A nanobody against deoxynucleoside kinase from Caligidae

This site on deoxynucleoside kinase from Caligidae poses a mixed chemical problem. A strand offers backbone hydrogen bonds and nonpolar side chains, but charges of both signs surround it, and a binder must cover the one while accommodating the other.

Target sequence: MLLTNTLIRRAVRFRMQTIVDHCRQLHQGDKSARPKRPYTIVVEGNIGAGKTTFLQDIKELSPPGLIEVIEEPVDEWQAYKDKFNLMDMMYQDPKKWSFLFQVQVQLSMMKKYKTPYSRPIRIMERSLLSARFCFVENLYNNGFLEDAELHMLNDLYNFVIEHDCFICQTDLIVYLRTSPETAYQRMLQRSRSKAEKALPYNQFVQIHELHEDWLFRKTKFQPLSSRVVVIDGDEELEKMRLNYDEYQKVLLEDLPNL

Starting nanobody: QVQLQESGGGSVQAGGSLKLSCAASGRTDSIYAMGWFRQAPGQDREFVATITRGGTALYADSVKGRFTISRDNAKNTGYLQMNSLKPEDTAVYYCAADDIYYIGKKDEFDYWGQGTQVTVSS

Co-folded model of the target and the binder:
């Protein structure tokens, strides 16, 4: 008899957190011949939280040659093989397409981690962690992924983390913490795709709560491998720009001689 | 569970100095941010200063140039050096700590001390 859905979810979450913790321990203590990677900051937050604007501001306001900004590959999700908008397909029929879309998300995000670096700091829009802990989790909780599909996504995630543990590690998570109402209004006003505008508000709130449980309350998945800095995403954009020097000092404080 | 104990409060005349200490105990290895707040009678709690484990300090405008926050990570202790004290600085001073740093909302700390009184007479 198969394990219950709750027991399967517990076993999967425990295994994933153990792998993340192991990678952090290796990174901190291992001086051996592992490849170098850039200092990696990940900006996390709900749809509409203001992540892309925040990243564009960092890119424009930072000294040349210091920071490389890597955005989510949304254009790739909307034009798979120059033909399929997997993102639109998933939002229009999530029970049919959520698994296929999440496979594309995990593969495309992994390719971003493996991009050859040319700058000492890498700032990424979201991560493999948020893909698994927030978005896959939400789809499964809403019944849009079968048990076998969740297992396959977990196996893919674990395989990637185990094989590319060092290169995928995150040094700092910036949680752009935006209220669901503010993020939803921003999403409606400035969305990159029509599919995101069709997202039901209650599912949008559920995704917010998964970020809260992961990064703020620390009651689910816990960010044990990374520091977390929270930025008030409800703050007006112009006030956030006035505070850029403070943000930069906090975000870069762990870097030697920068 | 983290416990915070303030010390170093007292009475001084205007223009004087005090140094507050905040000793953290318990599960202190994850503390990232430490901060000081103050509350005068009949007023809301006010941000004074924060410091990260990496040494990045932020100050309220009312104390910039007069107060210095610091920490000794090996001793799990934070400090607030208060110089050029004014009667307006009279308050109960609270230490706070968290494993998260919240830039936009300074009073979002999980752990708080019981407070120490600072009184500045004219």

Residues are numbered sequentially along each chain, not by an antibody scheme. Initially, the binder's CDR3 lies along the target strand around V230, while CDR1 and CDR2 reach the helix bearing E246 and E253. All structures and effects on binding are computed, and none has been tested experimentally. Every mutation is in the binder, and each variant is made from and compared with the running best.

Variant 1. Changing L to Y at position 58 in CDR2, with Y to V at 102 and G to Y at 104 in CDR3, lowers predicted affinity. No reliable pose emerges. Valine cannot reproduce binder Y102's hydrogen bond to target R177, and the new tyrosines add bulk near target E246 and D232, but their effects cannot be separated.

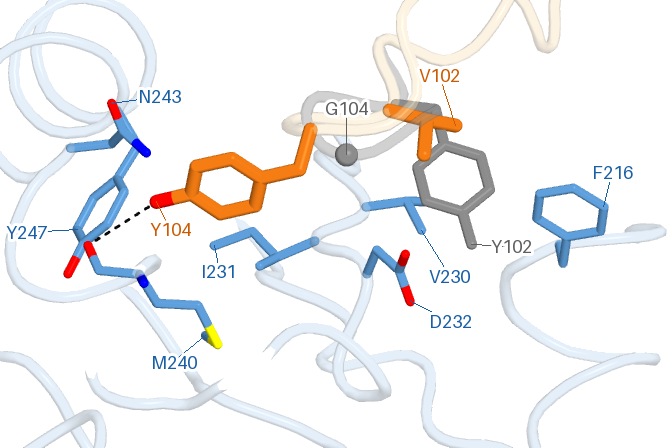
Y to V at 102 and G to Y at 104 near target F216, V230 and D232, with old side chains gray, new ones orange and target residues blue. Here and below, any dashes link polar atoms that lie close in one sampled model; the text goes by what most predictions agree on, which may be fewer bonds.

Variant 2. With I to K at position 103 in CDR3, the nanobody is far less likely to bind, by the model. Its placement becomes uncertain. The isoleucine nestles among target V229, I231, Y247 and V250, so the likely cost is putting a charge into nonpolar surroundings.

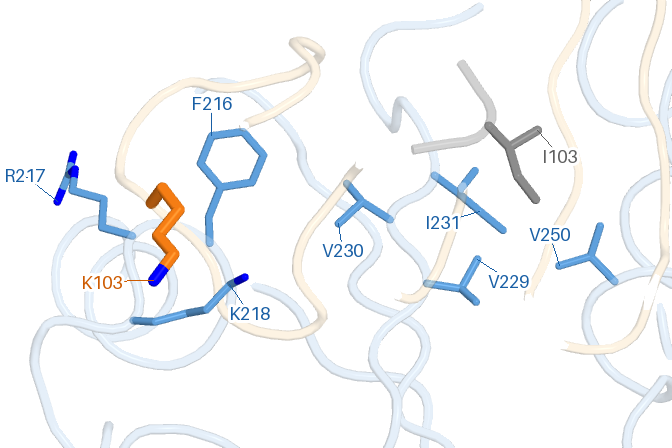
I to K at 103, overlaid on the earlier pose, near target V229, I231 and V250.

Variant 3. Three CDR3 mutations, I to Y at position 100, Y to L at 101 and Y to I at 102, are predicted to be tolerated, leaving the rank about level. Binder Y100 adds hydrogen bonds to the backbone of target L215 and F216, and binder K106 pairs with target E246. However, L101 loses the backbone bond to target V230, I102 loses the bond to target R177, and both salt bridges to target K218 disappear. Gains and losses seem to cancel, and the running best stands.

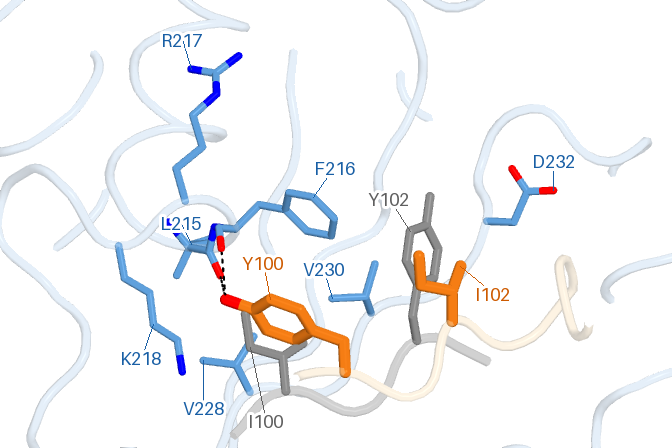
I to Y at 100 and Y to I at 102 near target L215, F216 and V230.

Variant 4. Combining Y to R at position 32 in CDR1, T to I at 52 in CDR2 and G to N at 104 ranks far lower. The model finds no dependable pose. Binder Y32 and T52 both hydrogen-bond to target E253, so removing their hydroxyls may hurt, as may placing arginine beside target R227.

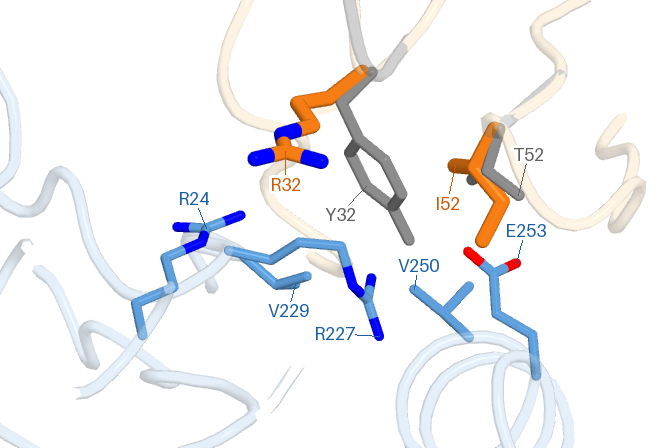
Y to R at 32 and T to I at 52, overlaid on the earlier pose, near target R227 and E253.

Variant 5. On its own, G to L at position 104 is predicted to be damaging. The glycine only grazes target D232, yet the variant has no settled pose. The loop may need glycine's small size or backbone freedom, which would also fit variants 1 and 4.

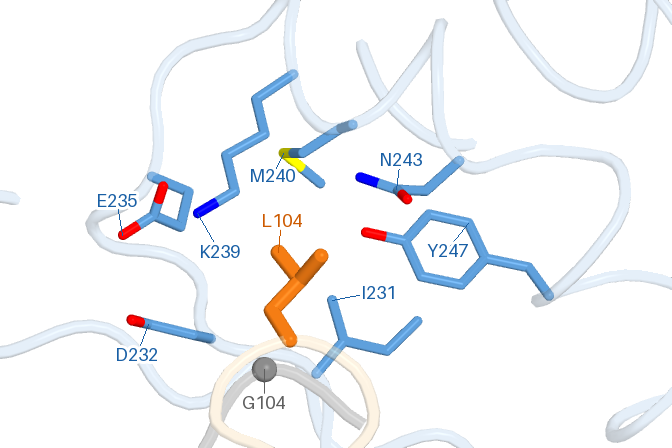
G to L at 104 near target I231, D232 and Y247.

Variant 6. Predicted affinity is higher with R to W at position 53 in CDR2, and this becomes the running best. The arginine has only marginal contact with target R227, whereas tryptophan rests against it, plausibly replacing charge repulsion with a broad aromatic contact. Binder Y32 also gains contacts with target L172, V228 and V229, though it loses its hydrogen bond to R227.

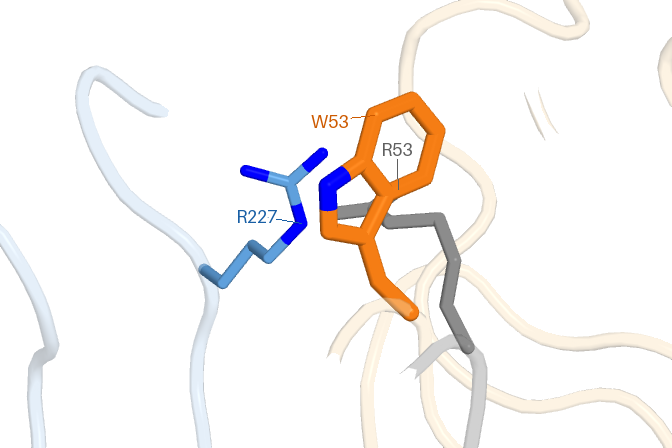
R to W at 53 beside target R227.

Variant 7. D to Y at position 107 in CDR3 leaves predicted affinity essentially unchanged. Neither side chain keeps steady contact with the target, which probably explains the indifference. Binder Y32 loses its contact with target L172, and the mutation is not kept.

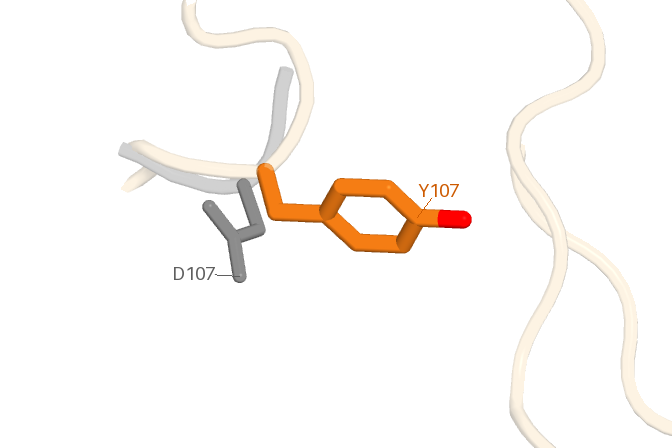
D to Y at 107, with no target residue close enough to draw.

Variant 8. T to N at position 56 and L to R at 58 in CDR2, plus I to W at 100, give a design predicted to bind much worse. No trustworthy pose remains. Binder T56 hydrogen-bonds to target E253 and the backbone of K249, while I100 fits against target F216, V228 and V230. Either fit could be disrupted, and the arginine's part is unknown.

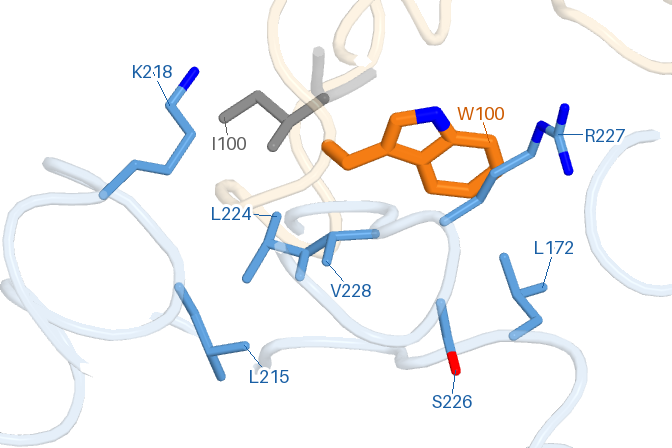
I to W at 100, overlaid on the earlier pose, near target L215, K218 and V228.

Variant 9. The rank is far lower with T to I at position 52, L to D at 58 and Y to L at 101. The pose is again unresolved. Isoleucine cannot hydrogen-bond to target E253 as threonine does, aspartate brings a like charge toward target E246, and leucine lacks tyrosine's hydroxyl for bonding to E246. Any of these could contribute.

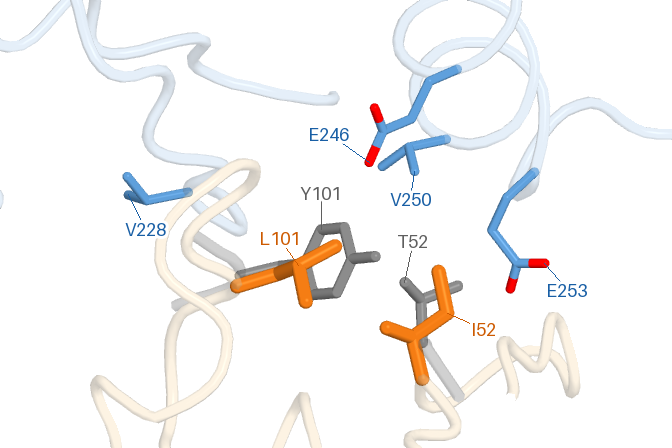
Y to L at 101 and T to I at 52 near target V228, E246 and E253.

Variant 10. Together, T to S at position 52, Y to F at 101 and D to Y at 107 are predicted to be strongly advantageous, and all carry forward. Serine keeps the bond to target E253. Phenylalanine retains backbone bonds to target V228 and V230 but gives up E246 and leans on V229. Binder I103 adds a backbone bond to target D232 and binder E108 meets target F216, although binder D98 loses its salt bridge and Y102 some packing. Closer strand pairing may explain the gain. Y107 still has no steady contact and was neutral alone, which points toward the other two mutations without isolating either.

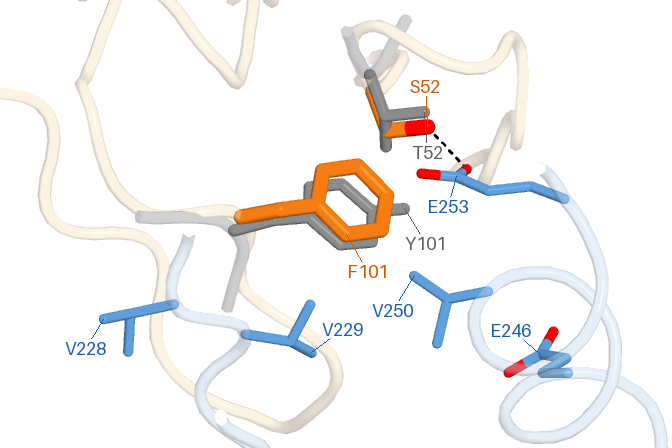
Y to F at 101 and T to S at 52 near target V229, E246 and E253.

Variant 11. S to G at position 30 in CDR1, with D to E at 99 and K to S at 106 in CDR3, is predicted to bind better and becomes the running best. Position 30 stays clear of the target, and E99 preserves the salt bridge to target K218. Binder K106 sits near the like-charged target R177, whereas serine hydrogen-bonds to it. That relief is a plausible cause, though it is not tested alone.

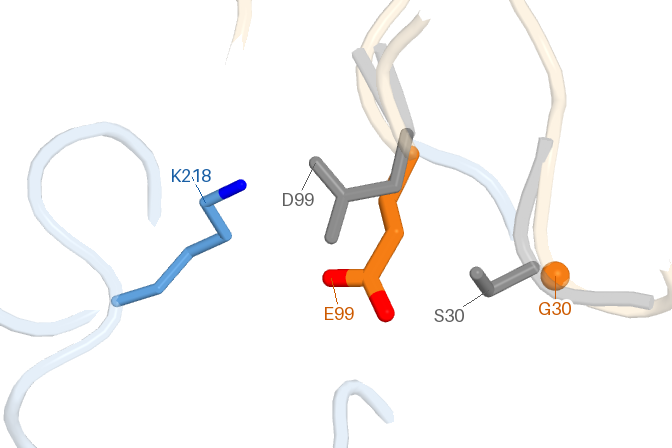
D to E at 99 and S to G at 30, with target K218.

Variant 12. With T to H at position 56, F to L at 101 and Y to M at 107, predicted affinity is much lower. Histidine bonds to target E246 but forfeits threonine's bonds to E253 and the K249 backbone, while binder G54 picks up a backbone bond to E253. L101 keeps phenylalanine's contacts, and M107 loses only a glancing one with target F216. Position 56 is therefore the leading suspect, though the smaller leucine may also pack less fully.

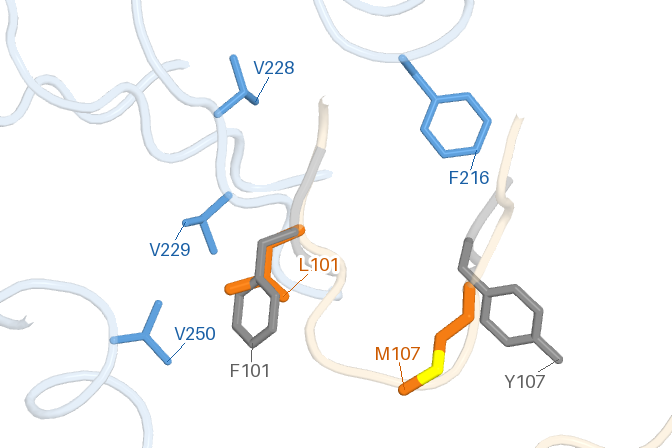
F to L at 101 and Y to M at 107 near target F216, V229 and V250.

Variant 13. D to E at position 98 in CDR3, F to W at 101 and I to Y at 103 make the nanobody far less likely to bind, by the model. No convincing pose is found. Glutamate keeps the charge with which D98 again pairs with target K218, so a likelier problem is the larger rings crowding the pairing with target V228, V230 and D232.

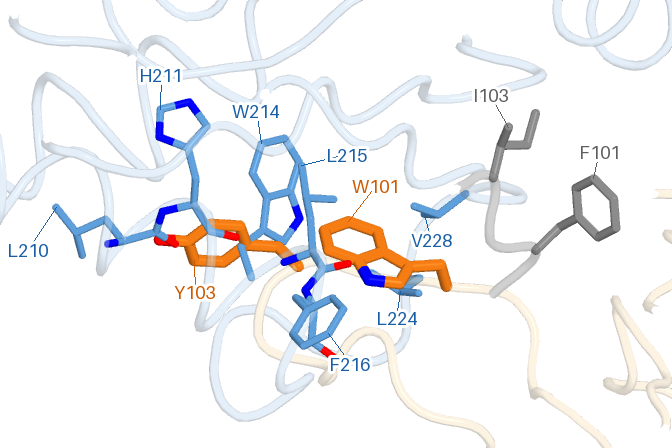
I to Y at 103 and F to W at 101, overlaid on the earlier pose, with target L215, F216 and V228.

Variant 14. L to Y at position 58, this time alone, ranks lower. Tyrosine maintains leucine's contact with target E246 and adds a hydrogen bond to its backbone, so the contacts do not explain the decline. Leucine stays.

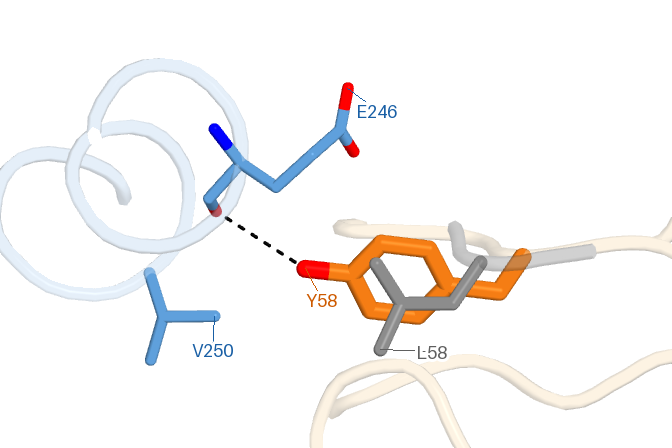
L to Y at 58 near target E246 and V250.

The best design overall is variant 11, which includes the mutations of variants 6 and 10. It ranks far higher than the start and has a confidently modeled interface.

Final nanobody: QVQLQESGGGSVQAGGSLKLSCAASGRTDGIYAMGWFRQAPGQDREFVATISWGGTALYADSVKGRFTISRDNAKNTGYLQMNSLKPEDTAVYYCAADEIFYIGKSYEFDYWGQGTQVTVSS

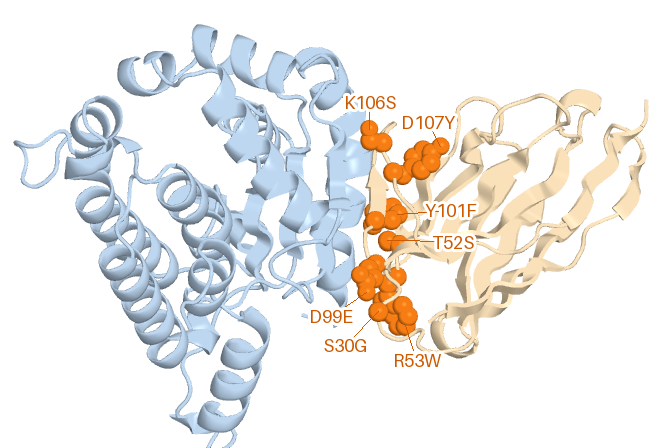
The final complex, with the target pale blue, the binder pale orange and side chains that differ from the start as orange spheres.

For this target, the predictions favor a CDR3 that pairs through binder F101 and I103 with the backbone of target V228, V230 and D232. Binder positions 100 to 103 supply hydrophobic side chains, with a compact, uncharged one at 103 and glycine following at 104. Around this core, the model favors tyrosine at 32 and small hydroxyl residues at 52 and 56 for target E253, tryptophan at 53 against target R227, and leucine at 58. Acids at 98, 99 and 110 meet target K218, and serine at 106 meets target R177, though these are not tested individually. The predictions argue against charge at 103, bulk at 104, tyrosine at 58 and, by inference, positive side chains facing the target's arginines.